Designing a nanobody against the ribonuclease VapC

A phenylalanine on a loop of the target, the bacterial ribonuclease VapC, meets all three binding loops (CDRs) of the starting nanobody. Every structure and change in binding described here is computed by a predictive model, not measured.

Target sequence: MNGNRYLLDTNAIIALLQGNSQLLQLLQNADWIGISIISQLEFLAFSGLSPSDIQVFQQFLQRVEVVSLMAGDTVLIQRIIQLRQQYRLKLPDAIVAAMAIQTNAKLVTADQEFAKVSPITVISW

Starting binder: QLQLVESGGGLVQAGGSMRLSCAASRNISAPALGWHRQAPGKQRELVAKIFIQTIKYADSVKGRFTISRDNTKNTVYLQMNSLKVEDTAVYYCAAYDPVGEETYWGQGTQVTVSS

Modelled complex:
């Protein structure tokens, strides 16, 4: 079991920053909290952000690990491709799922597409 | 598929107040929620929008309307005070998903302000 290691997708990050009590309780005793670089990009690309939204997110980034996708990480790249093909995932979803596996973390998401991905443990709120 | 259901509309006298509610059919993971309205013969317009720290109002409702959300109930609210005949419209709840760049709309609730 992955213990108290959690990888949050973009909507989980947003729900947490909006004060979702279930996510706050879940993460209170976390040993490790991470997000994908994909989630950082998706959040920051939202055209509706204000400077104060960005400031809150930047403070959050100081408390978590951002998992990067490096061209030389052939193991992660192969896992992404395998997950995309096997489970017919969109590429961003395959990246997030592969990163959850790589980091031995439970994936925190409300997206039901991940329920079919048997190698990962999914937590919803 | 996410469904939004508005409630709370109806008939109200000018100067009165009304509270609209919008409930999501499942867990609200959408990052931004808002209200739009469409008066007869006019285009749909933004009324109010709420995100993490950003709250935005149309100029025509600023100071009279308040948007809020309940993080525990998957619900967004629009408190409408000092209502005017010009506020008569169908009010639509909207959820904005920046990841998919999709907007989900409710079916609308009629608000009628009589003089």
């Amino acid at each position: 079991m992955n213990g108290n290691r959690y990888l949050l997708d973009t909507n989980a990050i947003i729900a947490l920053l909006q004060g979702n009590s279930q996510l706050l309780q879940l993460l209170q005793n976390a040993d490790w909290i991470g997000i994908s670089i994909i989630s950082q990009l998706e959040f920051l690309a939202f055209s509706g952000l204000s400077p104060s939204d960005i400031q809150v997110f930047q403070q959050f980034l100081q408390r978590v690990e951002v998992v990067s996708l490096m061209a030389g990480d052939t193991v992660l790249i192969q896992r992404i491709i395998q997950l995309r093909q096997q489970y017919r995932l969109k590429l961003p979803d395959a990246i997030v799922a592969a990163m959850a596996i790589q980091t031995n973390a439970k994936l925190v998401t409300a997206d039901q597409e991940f329920a079919k991905v048997s190698p990962i443990t999914v937590i919803s709120w | 598929q996410l469904q939004l259901v508005e409630s709370g509309g109806g008939l109200v006298q000018a100067g009165g107040s009304m509270r609209l509610s919008c409930a999501a059919s499942r867990n609200i993971s959408a990052p931004a929620l808002g209200w739009h309205r469409q008066a007869p013969g006019k285009q749909r317009e933004l009324v109010a929008k709420i995100f993490i720290q950003t709250i935005k109002y149309a100029d025509s409702v600023k100071g009279r309307f308040t948007i809020s959300r309940d993080n525990t109930k998957n619900t967004v609210y629009l408190q409408m005070n000092s209502l005017k005949v010009e506020d008569t419209a169908v009010y639509y709840c909207a959820a904005y998903d920046p990841v998919g760049e999709e907007t989900y709309w409710g079916q609308g609730t009629q608000v009628t302000v009589s003089s």

Numbering runs sequentially along each chain, without an antibody scheme. Each trial makes substitutions in the incumbent, the best binder so far, and they are kept only if the variant does better.

Q: My colleague thinks Asn27 to Glu with Ile52 to Val weakens binding. Is that so?

A: Yes, the prediction agrees, and yields no reliable pose. In CDR1, Asn27 only grazes target Trp125, whereas Ile52 in CDR2 rests against target Leu17 and Phe43. The shorter valine may underfill that hydrophobic patch, though either substitution could be responsible.

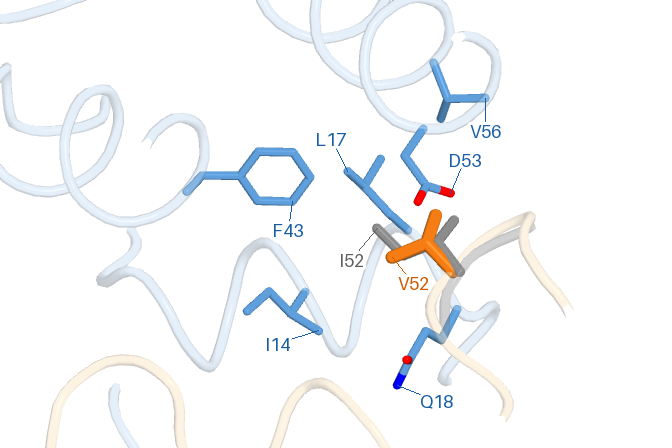
Ile52 to Val, with the old side chain gray, the new one orange, and target residues including Leu17 and Phe43 blue. In every panel, a dashed line is a polar contact in that particular model; the discussion ignores those that don't recur across predictions.

Q: Does Asn27 to Tyr with Phe51 to Lys hurt binding?

A: Yes, it is predicted to hurt, and the binder's placement becomes uncertain. Phe51 in CDR2 lies against target Phe46, Leu49 and Asp53. Lysine could pair with the aspartate, but probably suits the two hydrophobic neighbors poorly.

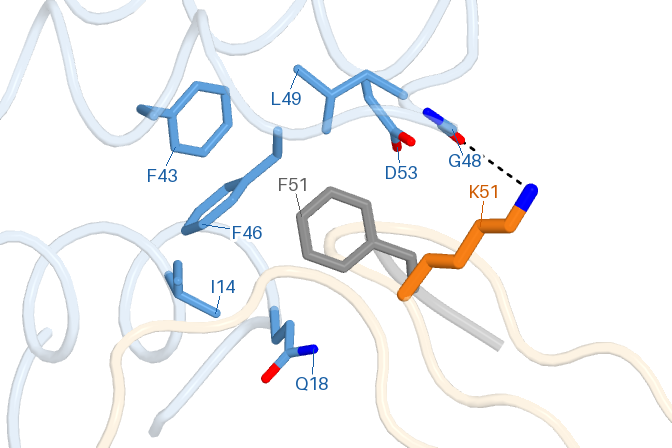
Phe51 to Lys, near target Phe46, Leu49 and Asp53.

Q: Any penalty from Ile52 to Leu with Val99 to Pro?

A: Yes, a predicted penalty, with no dependable complex. Leucine branches differently beside target Leu17 and Phe43, while proline constrains CDR3 where Val99 meets target Thr10. Either might spoil the fit.

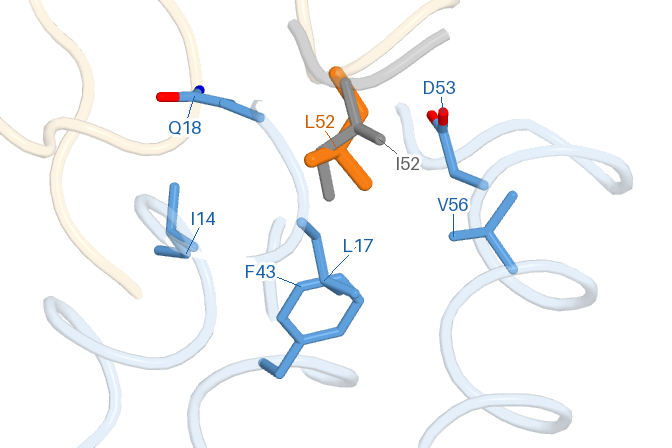
Ile52 to Leu, beside target Leu17 and Phe43.

Q: Is Ala32 to Gly with Gln53 to Leu likely to strengthen binding?

A: No, it is expected to weaken it. Ala32 in CDR1 touches target Phe46, and Gln53 in CDR2 lies along target Ser52 and Val56. Without a trustworthy pose for the variant, the cause is unclear.

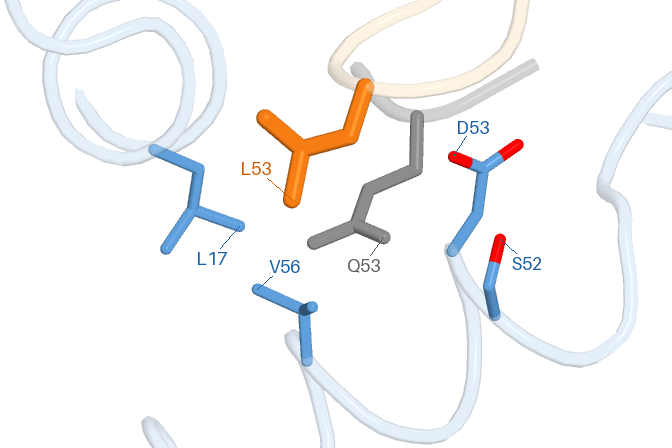
Gln53 to Leu, with target Ser52, Asp53 and Val56.

Q: Does Thr54 to Val with Pro98 to Trp bind more poorly, as my colleague suspects?

A: Yes, modelled binding is poorer, and the pose is unresolved. Valine lacks the hydroxyl with which Thr54 in CDR2 hydrogen-bonds to target Ser50 and Asp53. Tryptophan may also be too bulky where Pro98 in CDR3 meets target Phe46.

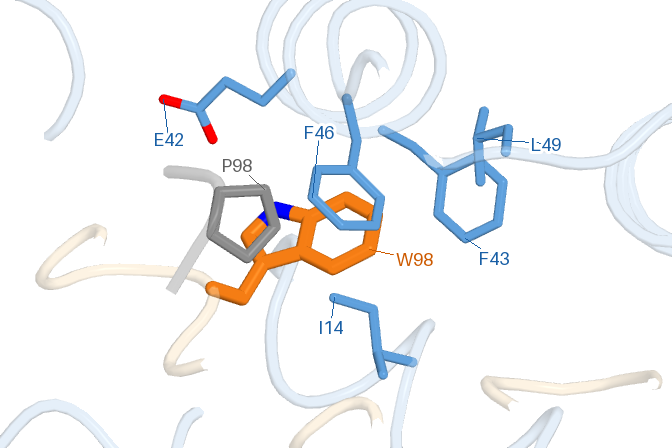
Pro98 to Trp, near target Ile14 and Phe46.

Q: Does Phe51 to Ser with Thr54 to Val harm binding?

A: Yes, predicted binding suffers, and no clear docking emerges. CDR2 gives up both the ring against target Phe46 and the hydroxyl facing target Ser50 and Asp53. Either loss could suffice.

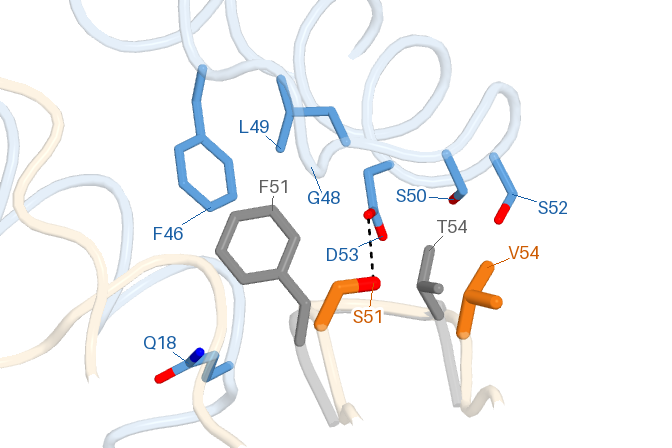
Phe51 to Ser and Thr54 to Val, with target Phe46, Ser50 and Asp53.

Q: Any cost to combining Ile28 to Phe, Ile52 to Tyr and Asp97 to Thr?

A: Yes, a computed cost, with no credible pose. Ile28 in CDR1 and Asp97 in CDR3 merely brush target Trp125 and Asn11, respectively. Suspicion therefore falls on tyrosine crowding target Leu17 and Phe43.

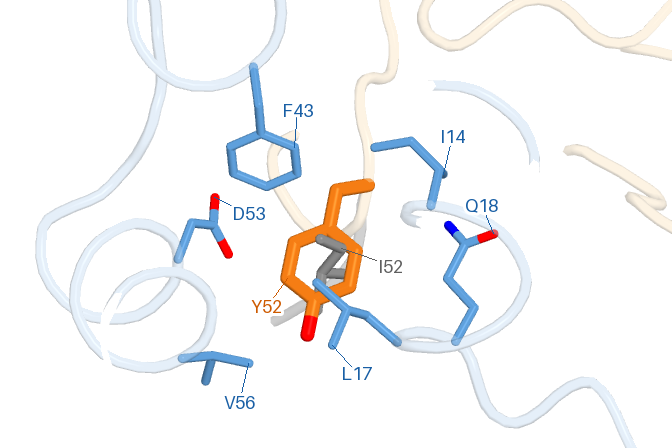
Ile52 to Tyr, beside target Leu17 and Phe43.

Q: Is Pro31 to Asn with Ala32 to Gly likely to strengthen binding?

A: Yes, the predicted gain is large, and this variant becomes the incumbent. Position 31 keeps its backbone hydrogen bond to target Gln18 but leaves target Ile14, and position 32 leaves target Phe46. Nearby, binder Ser29 trades target Asn11 for contact with Ala15, a backbone hydrogen bond to Gln18 and a hydrogen bond to Asn20. Removing proline and adding glycine both free the backbone, which may let CDR1 settle better, but neither earns the credit alone.

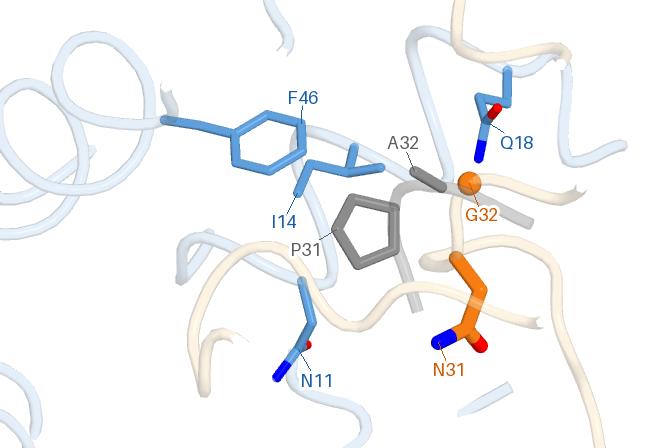
Pro31 to Asn and Ala32 to Gly, with target Ile14, Gln18 and Phe46.

Q: My colleague expects weaker binding from Asn31 to Pro, Gly32 to Ala and Ile52 to Leu. Do you agree?

A: Yes, it is predicted to be far weaker, with no settled pose. Two substitutions undo the CDR1 gain, leaving the starting binder with Leu52. Since the start does have a defined interface, isoleucine's shape seems to matter beside target Leu17 and Phe43.

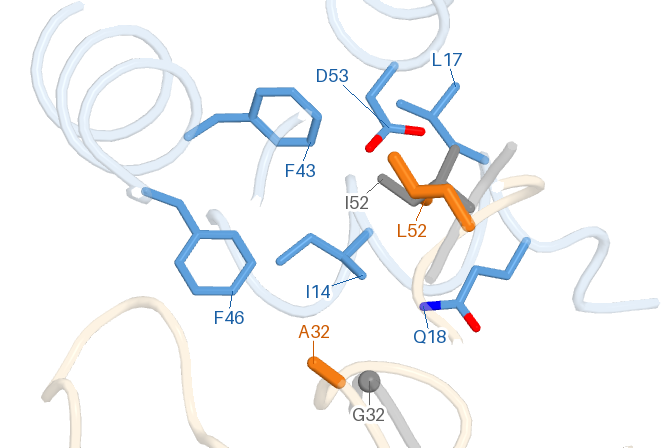
Ile52 to Leu and Gly32 to Ala, with target Leu17, Phe43 and Phe46.

Q: Does Asn31 to Phe with Gln53 to Leu hurt binding?

A: Yes, computed binding declines. The backbone hydrogen bonds to target Gln18 and Asp53 survive, and Leu53 still touches target Val56 but loses Ser52. That small difference offers little explanation.

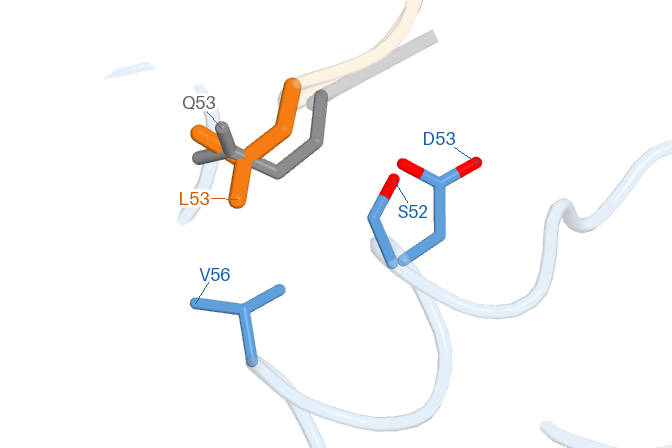
Gln53 to Leu, near target Ser52, Asp53 and Val56.

Q: Any penalty from Asn31 to Phe, Gln53 to Leu and Gly100 to Lys?

A: None; it is a predicted bonus, and all three enter the incumbent. Only Lys100 in CDR3 separates this variant from the previous one, so it makes the difference, yet like glycine it has no persistent target contact. Its neighbor Val99 gains target Phe46, while binder Phe51 and Ile52 lose target Gln18 and Leu17, respectively. Lysine may act through loop shape or charge, which the contacts cannot distinguish.

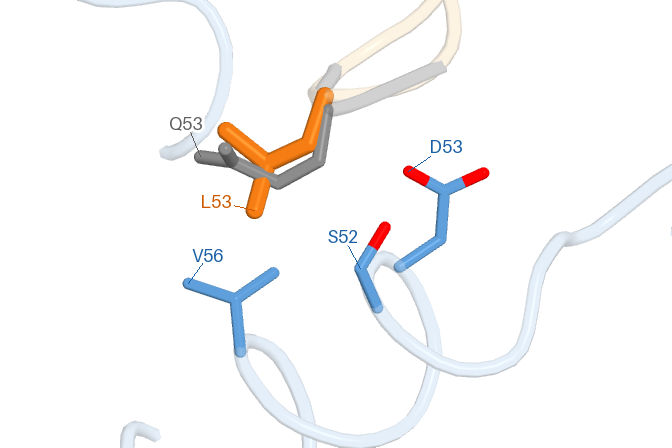
Gln53 to Leu, alongside target Ser52, Asp53 and Val56.

Q: Are Gly32 to Ala, Ile52 to Leu and Lys100 to Gly likely to tighten binding?

A: No, they are expected to weaken it greatly. Ala32 finds no lasting partner, though Leu52 adds packing against target Leu17 and Gln18. Meanwhile, binder Thr54 loses its backbone hydrogen bond to target Asp53, and binder Val99 leaves target Phe46. These losses may outweigh the added packing, and the second fits an indirect role for Lys100.

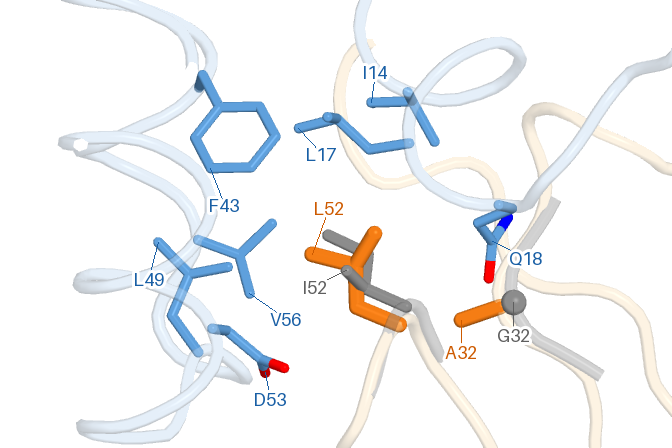
Ile52 to Leu and Gly32 to Ala, with target Leu17, Gln18 and Phe43.

Q: Is my colleague justified in thinking that Asn27 to Gln with Leu53 to His binds more poorly?

A: Yes, according to the prediction. The longer Gln27 still touches target Trp125 but loses the hydrogen bond to it. His53 gains a hydrogen bond to target Ser52, as does binder Ser29 to target Trp125, so new hydrogen bonds alone do not ensure improvement.

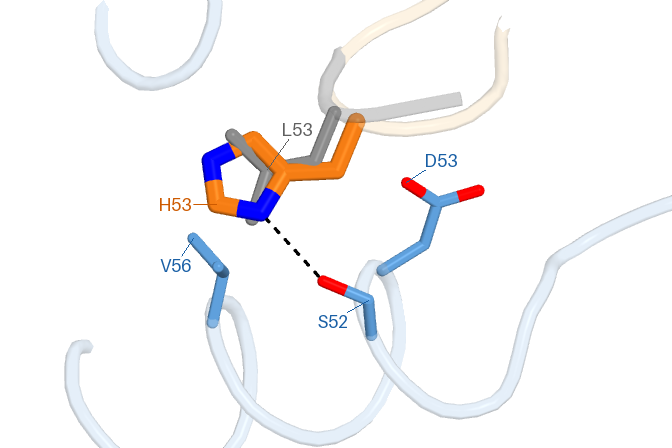
Leu53 to His, with target Ser52, Asp53 and Val56.

Q: Does Ser29 to Gly with Phe51 to Leu impair binding?

A: Yes, severely in the model, which cannot place the binder reliably. Glycine lacks the hydroxyl that bonds to target Asn20. Leucine, although hydrophobic, may not replace the broad ring among target Ile14, Phe46 and Leu49.

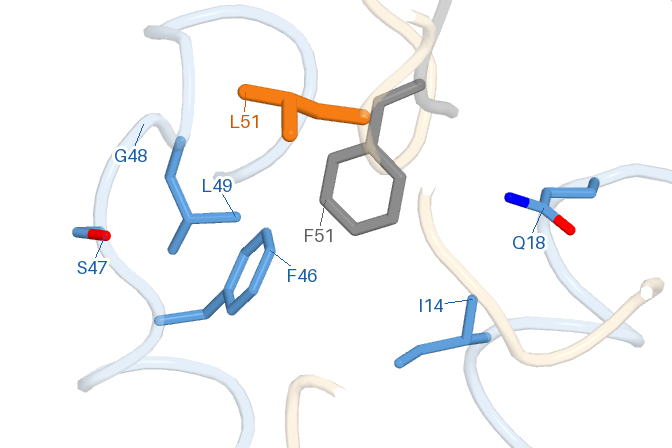
Phe51 to Leu, among target Ile14, Phe46 and Leu49.

Q: Any penalty from Ser29 to Gly with Leu53 to Ile?

A: Yes, a modelled penalty. Ile53 preserves leucine's contacts. Gly29 keeps the backbone bond to target Gln18 but loses target Ala15 and Asn20, the likelier cause, and binder Asn27 loses packing against target Trp125. The milder decline suggests that replacing Phe51 adds to the damage in the previous trial.

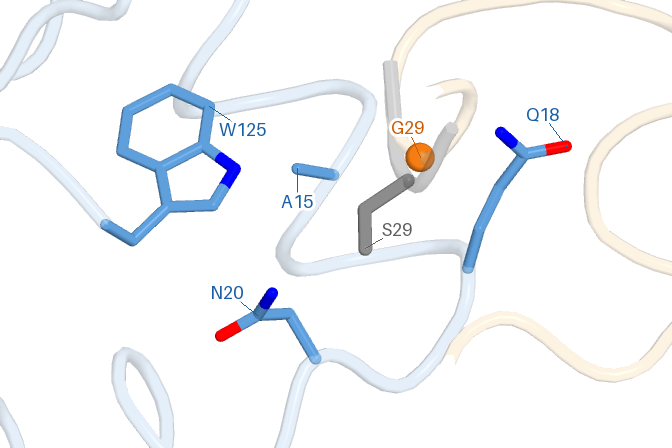
Ser29 to Gly, near target Ala15, Gln18 and Asn20.

Q: Is Ala30 to Leu with Thr54 to Tyr likely to improve binding?

A: No, predicted binding falls sharply, and the pose is indeterminate. Ala30 in CDR1 sits against target Asn11, and Thr54 bonds to target Ser50 and Asp53. Larger side chains may not fit, and tyrosine holds its hydroxyl much farther out than threonine does.

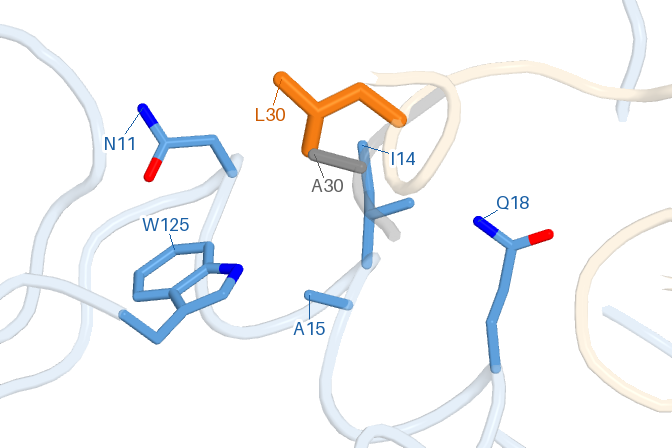
Ala30 to Leu, beside target Asn11, Ile14 and Ala15.

Q: My colleague thinks Ser29 to Thr, Ala30 to Tyr and Phe51 to Tyr weaken binding. Your opinion?

A: I agree, and the computed loss is large. Thr29 keeps serine's hydrogen bonds, and Tyr30 reaches target Ile14 and Ala110. However, Tyr51 abandons target Ile14, Phe46 and Leu49 for Ser47 and Gly48, and binder Phe31 loses its backbone bond to target Gln18. The new contacts apparently displace more useful ones.

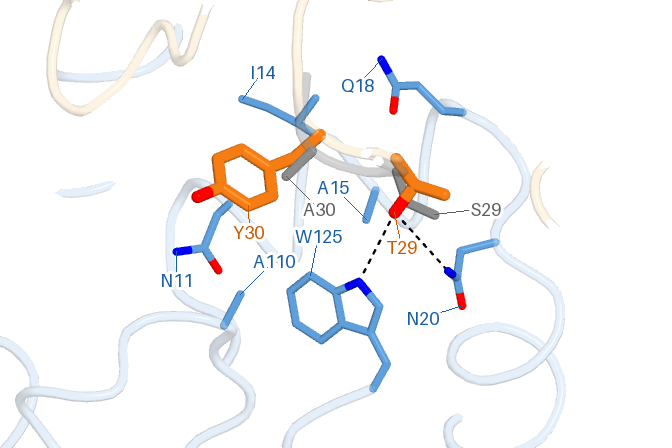
Ser29 to Thr and Ala30 to Tyr, with target Asn11, Ile14, Asn20 and Ala110.

The best design carries Pro31 to Phe, Ala32 to Gly, Gln53 to Leu and Gly100 to Lys. It is predicted to bind far better than the start, with a confidently modelled interface.

Final binder: QLQLVESGGGLVQAGGSMRLSCAASRNISAFGLGWHRQAPGKQRELVAKIFILTIKYADSVKGRFTISRDNTKNTVYLQMNSLKVEDTAVYYCAAYDPVKEETYWGQGTQVTVSS

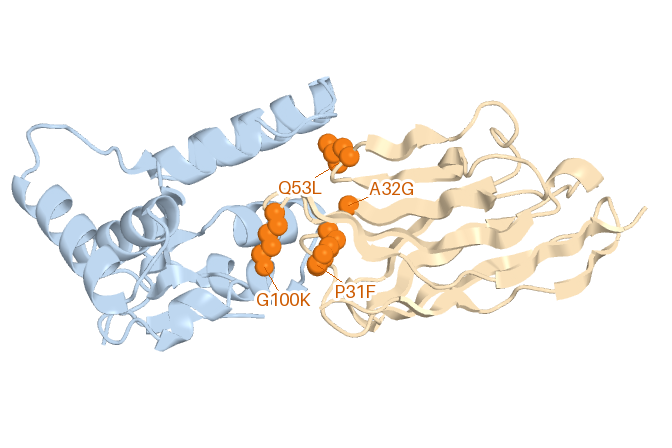
The final complex, with the target pale blue, the binder pale orange and side chains that differ from the start as orange spheres.

Against this target, the predictions favor a hydrophobic center bordered by hydrogen bonds. In CDR2, that means phenylalanine at 51 against target Ile14, Phe46 and Leu49, isoleucine at 52 against target Phe43, and threonine's short hydroxyl at 54 for target Ser50 and Asp53. Leucine is acceptable at 53, with no demonstrated benefit of its own. In CDR3, Pro98 and Val99 cover target Phe46, and Lys100 appears to help indirectly.

In CDR1, the predictions favor Asn27 for target Trp125, Ser29 for target Asn20, a small residue at 30, and glycine at 32 together with removal of proline at 31. Target Gln18 gathers backbone hydrogen bonds from binder positions 29, 31 and 52, plus bonds from the untested framework residues Arg69 and Asn71. Variants that replace Phe51, Ile52 or Thr54, strip Ser29 of its side chain, or enlarge Ala30 all fare worse and are best avoided, although each such substitution is tried only alongside others.